Side-chain replacements in an antibody Fv against a FeoA-like protein

The target was a bacterial FeoA-like domain protein, from a family associated with ferrous iron transport. Its site consisted mostly of loops, combining a hydrophobic N-terminal stretch, an adjoining acidic patch and a neighboring surface bearing several lysines.

Target sequence: MPLILADENIEYEIVRIAGGHGSYTKFLEMGLVPGAKLRVVYNAKGPIIVSMNGSKYALGKGLASKIIVREAA

Starting heavy and light variable domains: VH: QVQLVQSGAEVKKPGASVKVSCKASGYTSTFYSIHWVRQAPGQGLEWMGRIHLYEGITKYAPRLQDRVTMTRDTSTSTVYMELSSLRSEDTAVYYCARQNYFDDGYTDVWGQGTTVTVSS VL: DVVMTQSPLSLPVTLGQPASISCKSSQSLVDEYQRELFNWFQQRPGQSPRRLIYKASDRDSGVPDRFSGSGSGTDFTLKISRVEAEDVGVYYCMQRDGGIATFGQGTRLEIK

Predicted starting complex, target first:
Amino acid sequence: MPLILADENIEYEIVRIAGGHGSYTKFLEMGLVPGAKLRVVYNAKGPIIVSMNGSKYALGKGLASKIIVREAA
Amino acid sequence: QVQLVQSGAEVKKPGASVKVSCKASGYTSTFYSIHWVRQAPGQGLEWMGRIHLYEGITKYAPRLQDRVTMTRDTSTSTVYMELSSLRSEDTAVYYCARQNYFDDGYTDVWGQGTTVTVSS
Amino acid sequence: DVVMTQSPLSLPVTLGQPASISCKSSQSLVDEYQRELFNWFQQRPGQSPRRLIYKASDRDSGVPDRFSGSGSGTDFTLKISRVEAEDVGVYYCMQRDGGIATFGQGTRLEIK
Repeated sequence: MPLILADENIEYEIVRIAGGHGSYTKFLEMGLVPGAKLRVVYNAKGPIIVSMNGSKYALGKGLASKIIVREAA
Repeated sequence: QVQLVQSGAEVKKPGASVKVSCKASGYTSTFYSIHWVRQAPGQGLEWMGRIHLYEGITKYAPRLQDRVTMTRDTSTSTVYMELSSLRSEDTAVYYCARQNYFDDGYTDVWGQGTTVTVSS
Repeated sequence: DVVMTQSPLSLPVTLGQPASISCKSSQSLVDEYQRELFNWFQQRPGQSPRRLIYKASDRDSGVPDRFSGSGSGTDFTLKISRVEAEDVGVYYCMQRDGGIATFGQGTRLEIK
């Protein structure tokens, strides 16, 4: 499912990045790649806040709609 | 404008099942979820669960997870909540409500409610 | 499992007087953003619930400015600066966590 639909305080695994490669470098620099795990801290008004390896990142909803995730086992 | 229209009132016997529908109109995105909330007579609100319209992914209240099933039909923009093994304490008004993941204004939308009566 | 405890459960108020409703969560939220997952709802007699306050303090569209929300951590408050007849109803707090929503038991506001 797109990350934009994620529940707060749940861990997810990135399955793939949908769409074109216009922001691909930013994804790589943030570690937003298939197999990476993140916890959704906040998903309501404004950017989605995620935690990856103890660091927090703000993802715009346009970007978050292109990141396909599943709940981590 | 976005509206949620629910199916009509139902009278059921204990042990039966009920299936309530909630149809969304005036909205074309699938980036929303429908939540179900019930209210027994004279009681407070109880969250039952939600379903994402995109892939039909569900999450249920732990107290109800063994008896509740939520499904969707994307072709009609309709969600369904089915509650099985009905008991008298399941008598309530059942509401659907929308959560929109793109709307930063947080204007919520609620259905009109569906009365389900469980009696012998 | 989160439990949301409201007080008082019954609140008789004279028209034009202030009202205050408390809601306490059984669990402190782990993260600084989590007060933003806290909401207040109003249910007028015979109507569906409607959201009044989201993000603990932000009024929803069309909500009068006499309603205000505050709080963080486990303790949240809804205030009505001057109660009007149309404010009669039941008020619920609600918190989201892990995709689960939990309502308080409700506070019935009545005009005495």

Numbering runs sequentially along each chain, and binder residues are marked heavy or light. In the starting model, the heavy chain covered target Met1, Pro2, Ile4 and Leu5 and formed salt bridges with Asp7, while the light chain met target Glu8, Asn9 and the strand carrying Val41 and Tyr42. All structures and outcomes here were computed, and no affinity was measured. Each variant was compared with the best design up to that point, called the parent sequence.

1. The first replacement was light Glu36 to Gly, in CDR-L1, where the glutamate lay against target Tyr42 and hydrogen-bonded to it. The thing to know is that it strengthened the predicted interaction, and it was carried forward. Glycine only grazed Tyr42, so the contacts did not explain the gain. Perhaps the loop benefited from added flexibility or from shedding a partly buried charge.

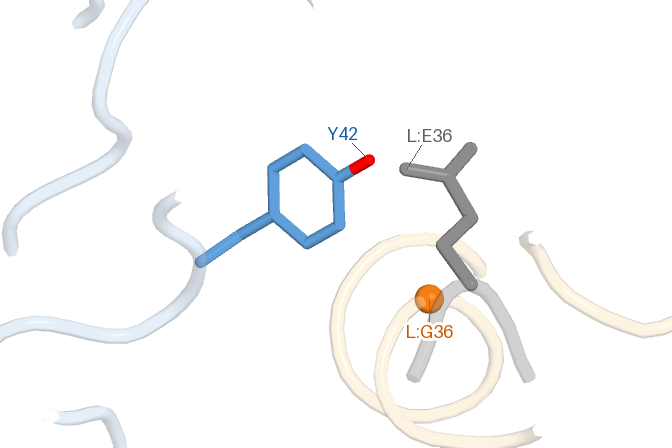
Light Glu36 to Gly beside target Tyr42, with the old side chain gray, the new residue orange and the target blue. These views use one predicted model apiece and draw its polar contacts as dashes; a bond that most other predictions lack is treated as absent in the text.

2. This variant combined heavy Lys59 to Asp with light Gly99 to Lys. The lysine had formed a salt bridge with target Asp7, and the glycine had just brushed target Asp7 and Glu8. Put simply, the binder was predicted to stick far less tightly, and it could not be placed reliably. An acid facing Asp7 or crowding at the former glycine could each have been responsible.

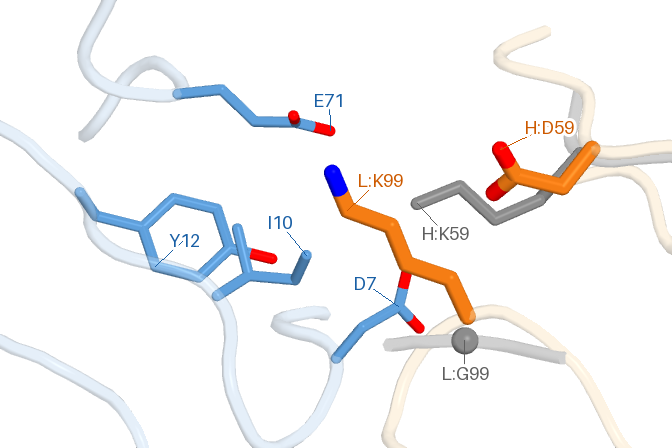
Heavy Lys59 to Asp and light Gly99 to Lys, overlaid on the parent pose near target Asp7, Ile10, Tyr12 and Glu71.

3. Heavy His52 to Trp altered a CDR-H2 residue that rested on target Leu5 and hydrogen-bonded to its backbone. The verdict was greatly reduced predicted binding, with no dependable model of the complex. The larger indole probably could not fit while preserving that hydrogen bond.

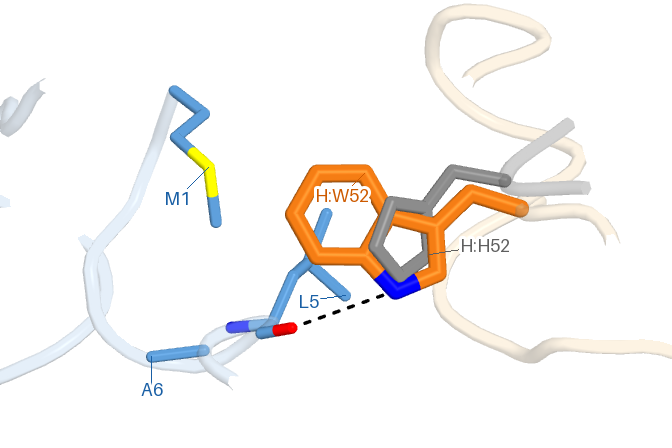
Heavy His52 to Trp, with target Met1, Leu5 and Ala6.

4. Light Gly99 to Asp changed only the CDR-L3 glycine at the edge of target Asp7 and Glu8. It severely weakened the modelled interaction and left the binding orientation uncertain. Charge repulsion was plausible, but since the variant with lysine here also fared badly, the position may simply have needed glycine's small size or backbone freedom.

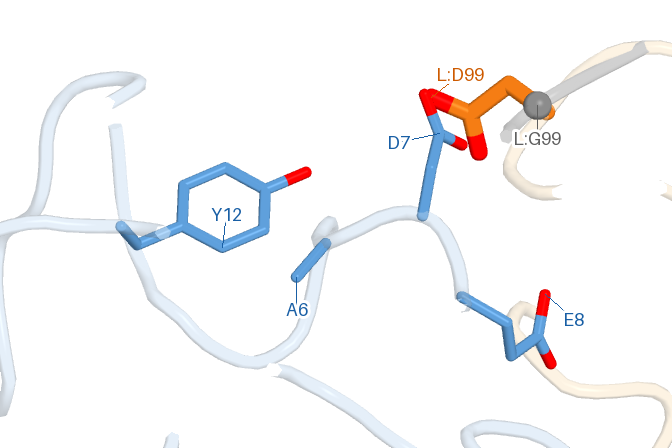
Light Gly99 to Asp, overlaid on the parent pose near target Asp7 and Glu8.

5. Heavy Lys59 to His, heavy Phe102 to Tyr and light Tyr33 to Phe came together. The lysine had paired with target Asp7, the phenylalanine had touched target Ile4, and the tyrosine had covered target Val41, Ile49 and Lys56. This binder was expected to stick much less tightly, and no convincing complex emerged. Losing the salt bridge may have mattered, but its effect could not be separated from the two hydroxyl changes.

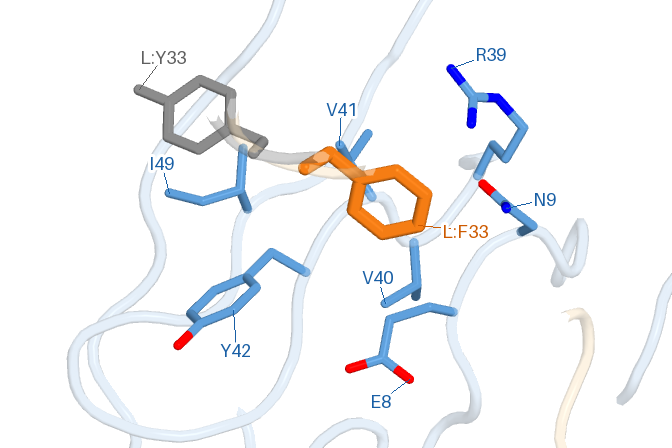
Light Tyr33 to Phe, overlaid on the parent pose near target Val41, Tyr42 and Ile49.

6. Heavy Asn100 to Asp changed a CDR-H3 residue that made no consistent contact with the target. The verdict was improved predicted binding, and the replacement joined the parent sequence. The aspartate made no lasting contact either, although heavy Glu55 now leaned on target Pro2 and Leu5. The benefit was presumably indirect, through loop shape or overall charge.

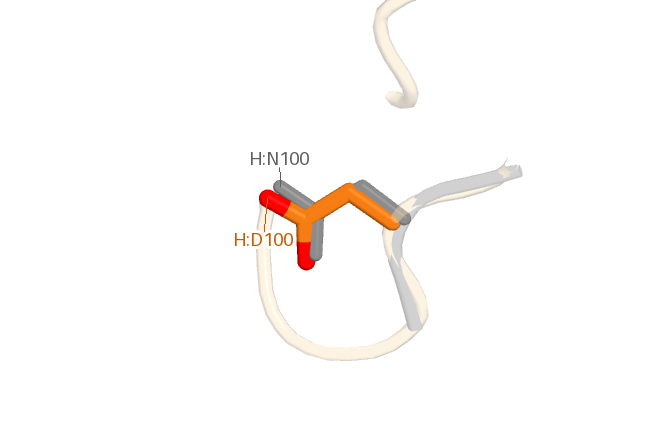
Heavy Asn100 to Asp, with no target residue close enough to draw.

7. Light Tyr54 to Lys and light Lys55 to Phe replaced neighbors that touched target Lys45 and Tyr42, respectively. Together they left the computed interaction about the same and were not kept. The new lysine lost contact, the phenylalanine settled against target Ala44 and Lys45, and light Gln34 gained hydrogen bonds to target Asn9 and the Val41 backbone. Gains and losses appeared to cancel.

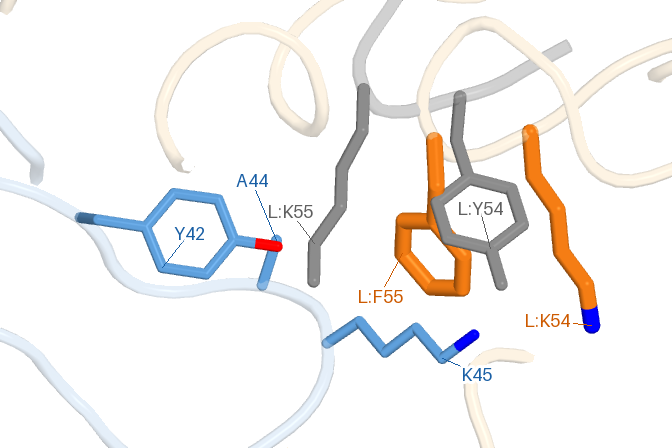
Light Tyr54 to Lys and Lys55 to Phe, with target Tyr42, Ala44 and Lys45.

8. Heavy Gln99 to Arg lengthened a CDR-H3 side chain that had scarcely reached target Asn43. Put simply, the binder was predicted to stick much as before, so the parent sequence stood. Arginine formed a salt bridge with target Glu8 and a hydrogen bond to the Asn43 backbone. Losses elsewhere, including the bridge from light Asp31 to target Lys56, may have offset these.

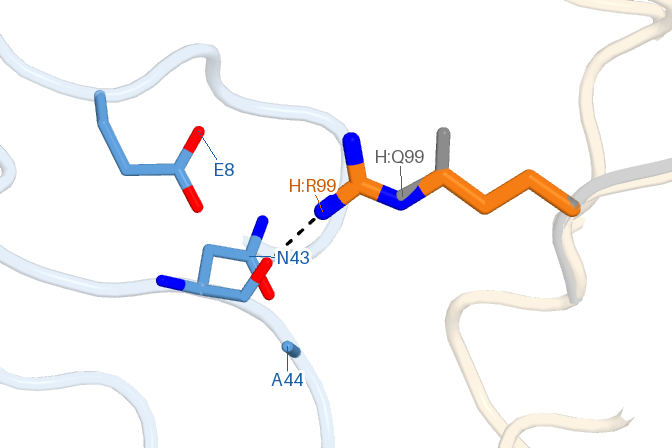
Heavy Gln99 to Arg, with target Glu8, Asn43 and Ala44.

9. Heavy Gln99 to Arg returned alongside heavy Gly105 to Gln and light Leu37 to Tyr. The glutamine had grazed target Asn43, the glycine had no regular partner, and the leucine had rested on target Glu8. The verdict was improved predicted binding, and all three were carried forward. The tyrosine kept the Glu8 contact and hydrogen-bonded to the target Val41 backbone, the arginine bonded to the Asn43 backbone, and the new glutamine brushed target Lys45. Since arginine alone had been neutral, the gain presumably needed at least one of its companions.

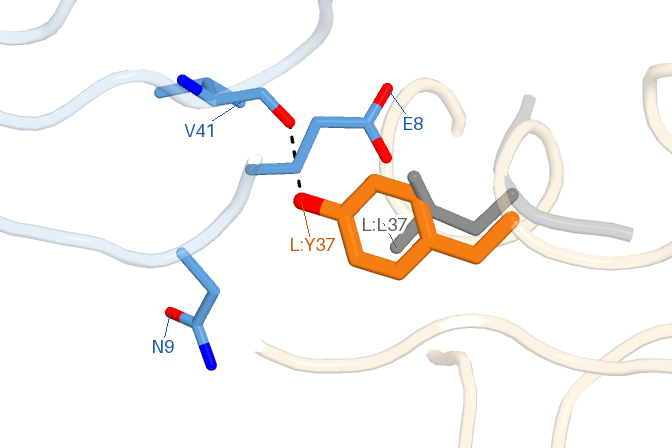
Light Leu37 to Tyr, with target Glu8, Asn9 and Val41.

10. Heavy Tyr106 to Thr and light Tyr37 to Lys replaced two rings, the first lying on target Ala44 and Lys45, the second engaging target Glu8 and Val41. The pair sharply weakened the modelled interaction. Threonine hardly reached Lys45, and the new lysine stayed against Glu8 without the Val41 backbone bond. Lost aromatic surface was a likely cause, though neither replacement was tested alone.

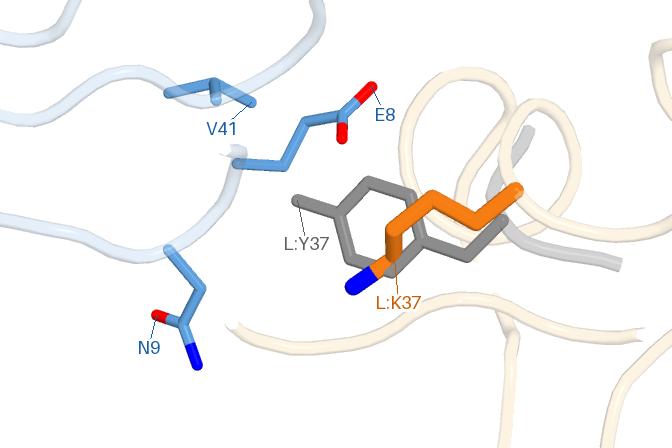
Light Tyr37 to Lys, with target Glu8, Asn9 and Val41.

11. Heavy Arg50 to Tyr was paired with light Tyr37 to Lys. The arginine had formed a salt bridge with target Asp7, while the light tyrosine had met target Glu8 and Val41. The binder was predicted to hold far less tightly and found no reliable orientation. Removing a positive partner for Asp7 was a plausible cause, but the lysine, shared with the previous variant, was also suspect.

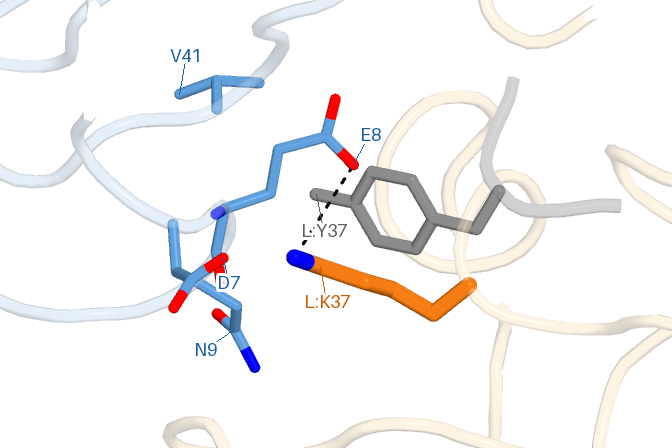
Light Tyr37 to Lys, with target Asp7, Glu8, Asn9 and Val41.

12. Heavy Phe102 to Leu changed a CDR-H3 ring that now lay across target Ile4, Lys61, Gly62 and Ser65. The verdict was essentially unchanged predicted binding, and phenylalanine stayed. Leucine retained only the Ile4 contact, suggesting that hydrophobic cover of that residue was the useful part.

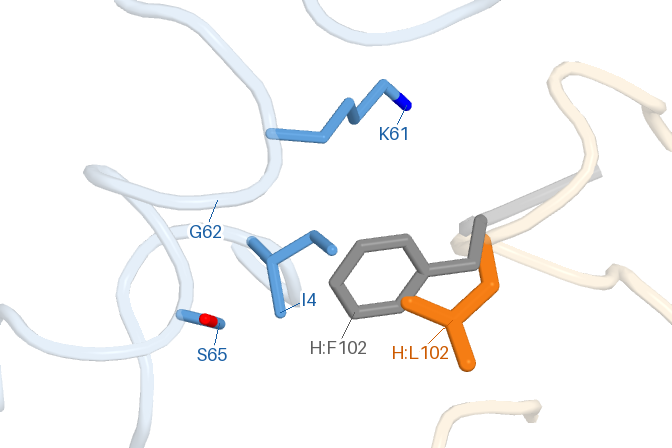
Heavy Phe102 to Leu, with target Ile4, Lys61, Gly62 and Ser65.

13. Heavy Arg50 to His and heavy Arg99 to Phe replaced the arginines engaging target Asp7 and the Asn43 backbone, respectively. The thing to know is that they greatly weakened the computed interaction. Histidine only skimmed Asp7, phenylalanine found no stable partner, and the binder shifted, losing the bond from heavy His52 to target Leu5. Positive charge near the acidic patch had probably helped hold the heavy chain in register.

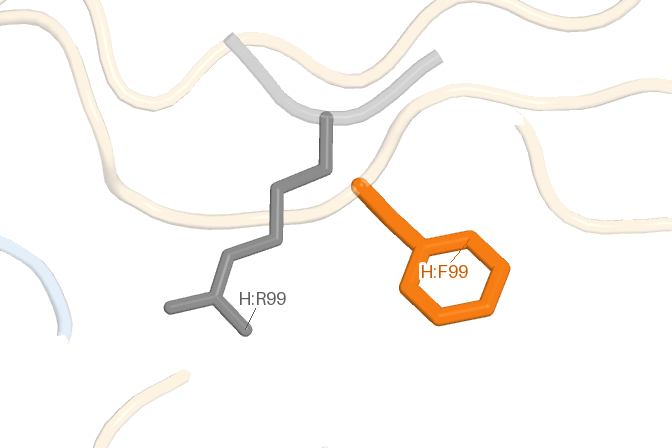
Heavy Arg99 to Phe, with the parent overlaid on the variant pose and no target residue close enough to draw.

14. Light Tyr37 to Phe and light Arg96 to Phe altered two residues lying against target Glu8. The arginine had also paired with its charge, and the tyrosine had bonded to the target Val41 backbone. Put simply, the binder was expected to stick far less tightly. It adopted a different pose, with both rings on target Asn9 and light Phe37 also on target Arg39. Phenylalanine could supply neither polar interaction, which likely loosened the hold around Glu8.

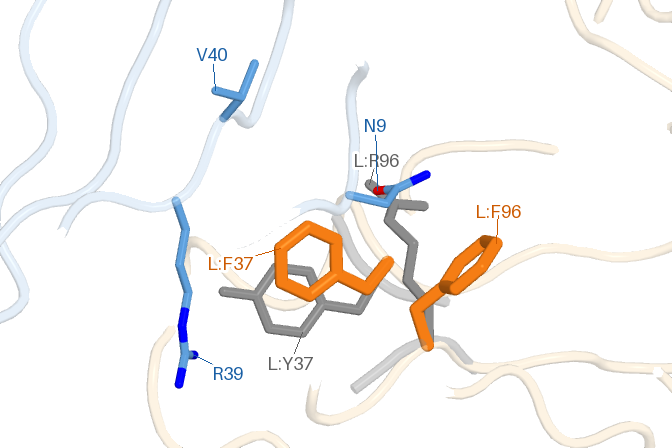
Light Tyr37 to Phe and Arg96 to Phe, with the parent overlaid on the variant pose near target Asn9, Arg39 and Val40.

15. Heavy Tyr101 to Arg and heavy Phe102 to Glu put charges into CDR-H3. Both rings had covered target Ile4, with the tyrosine also meeting Leu5, Asn43 and, through a backbone hydrogen bond, Lys61. The verdict was much reduced predicted binding. The new arginine bonded to the target Asn43 backbone as heavy Arg99 let go of it, and the glutamate made no persistent contact. Charged groups were presumably poor cover for this hydrophobic patch.

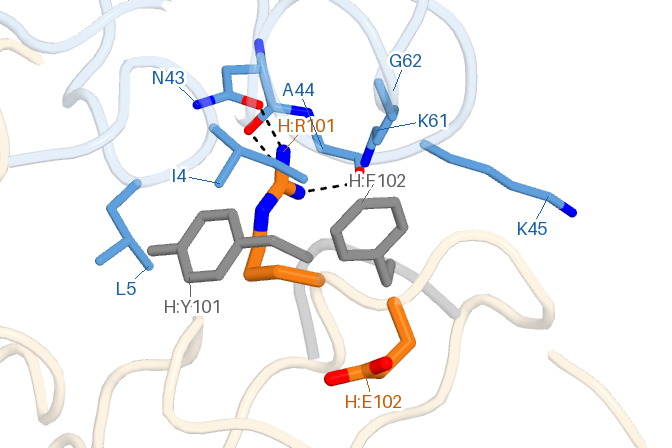
Heavy Tyr101 to Arg and Phe102 to Glu, with target Ile4, Leu5, Asn43 and Lys61.

16. Heavy Thr107 to Leu changed a residue with no regular target contact, while light Tyr37 to Leu restored the starting residue beside target Glu8 and Val41. The pair strengthened the predicted interaction and entered the parent sequence. Light Leu37 rested on target Glu8 and Tyr42, so the tyrosine's hydrogen bond was dispensable here. Heavy Leu107 stayed off the target, but heavy Arg99 gained salt bridges to target Asp7 and Glu8 as heavy Lys59 released Asp7. CDR-H3 may have settled differently, though neither replacement could be credited alone.

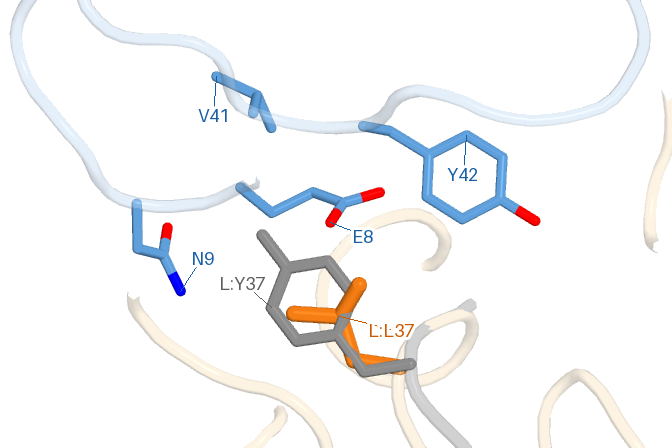
Light Tyr37 to Leu, with target Glu8, Asn9, Val41 and Tyr42.

17. Heavy Asp103 to Tyr came with heavy Asp104 to Glu. The first aspartate had grazed target Ala44 and Lys45, and the second had lain against Lys45 and bonded to its backbone. This binder was predicted to stick less tightly. Tyrosine reached target Glu8, Val40, Tyr42 and Asn43 and hydrogen-bonded to the target backbone, whereas glutamate only brushed Tyr42 and Lys45. The added contacts perhaps failed to repay loop rearrangement and the lost hold on Lys45.

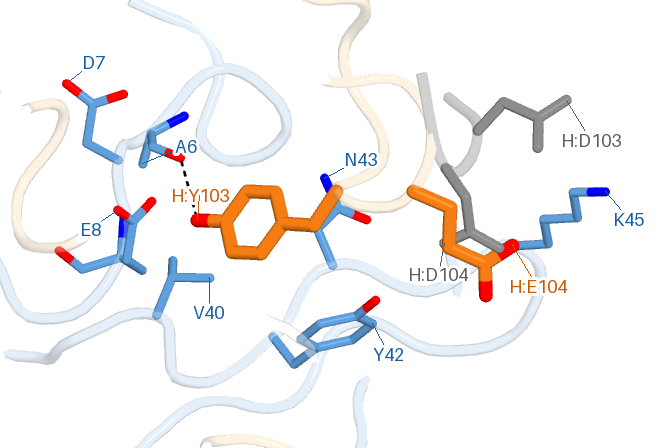
Heavy Asp103 to Tyr and Asp104 to Glu, with the parent overlaid on the variant pose near target Glu8, Tyr42, Asn43 and Lys45.

18. Heavy Lys59 to Ser, heavy Tyr101 to Asn and light Leu37 to Ile were combined. The lysine had by now paired with target Glu71, the tyrosine had engaged target Ile4, Leu5 and Lys61, and the leucine had touched target Glu8 and Tyr42. The verdict was greatly reduced predicted binding, without a trustworthy placement. Losing the ring or the salt bridge seemed the likeliest cause, but the effects could not be separated.

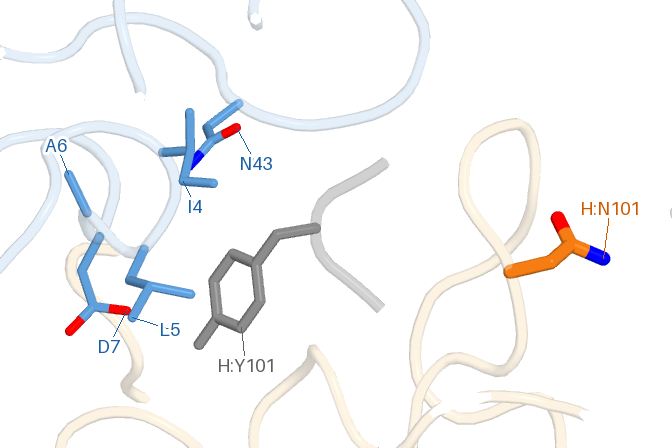
Heavy Tyr101 to Asn, overlaid on the parent pose near target Ile4, Leu5 and Asn43.

The best design was variant 16, which had a confidently modelled interface and far better predicted binding than the start. It carried light Glu36 to Gly and the heavy replacements Gln99 to Arg, Asn100 to Asp, Gly105 to Gln and Thr107 to Leu.

Final sequence: VH: QVQLVQSGAEVKKPGASVKVSCKASGYTSTFYSIHWVRQAPGQGLEWMGRIHLYEGITKYAPRLQDRVTMTRDTSTSTVYMELSSLRSEDTAVYYCARRDYFDDQYLDVWGQGTTVTVSS VL: DVVMTQSPLSLPVTLGQPASISCKSSQSLVDEYQRGLFNWFQQRPGQSPRRLIYKASDRDSGVPDRFSGSGSGTDFTLKISRVEAEDVGVYYCMQRDGGIATFGQGTRLEIK

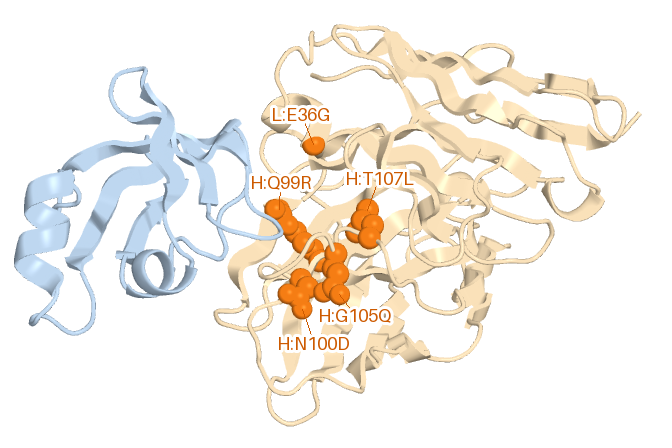
The final complex, with the target pale blue, the binder pale orange and side chains that differ from the start as orange spheres.

Overall, the predictions favored positive side chains around target Asp7 and Glu8, supplied by heavy Arg50, heavy Arg99 and light Arg96, with heavy Lys59 nearby at target Glu71. They also favored hydrophobic cover for target Ile4 and Leu5, from heavy Tyr101 and either phenylalanine or leucine at heavy position 102. Heavy His52 and Asp104 provided compact hydrogen-bonding partners for the target backbone, and leucine or tyrosine served at light position 37.

Glycine was preferred at light positions 36 and 99, and CDR-H3 residues outside the contact surface, notably heavy Asp100, could matter too. The predictions disfavored tryptophan at heavy position 52, and combinations that removed the basic residues or replaced heavy Tyr101 or Tyr106 with nonaromatic polar side chains. Extra contacts alone did not reliably improve predicted binding.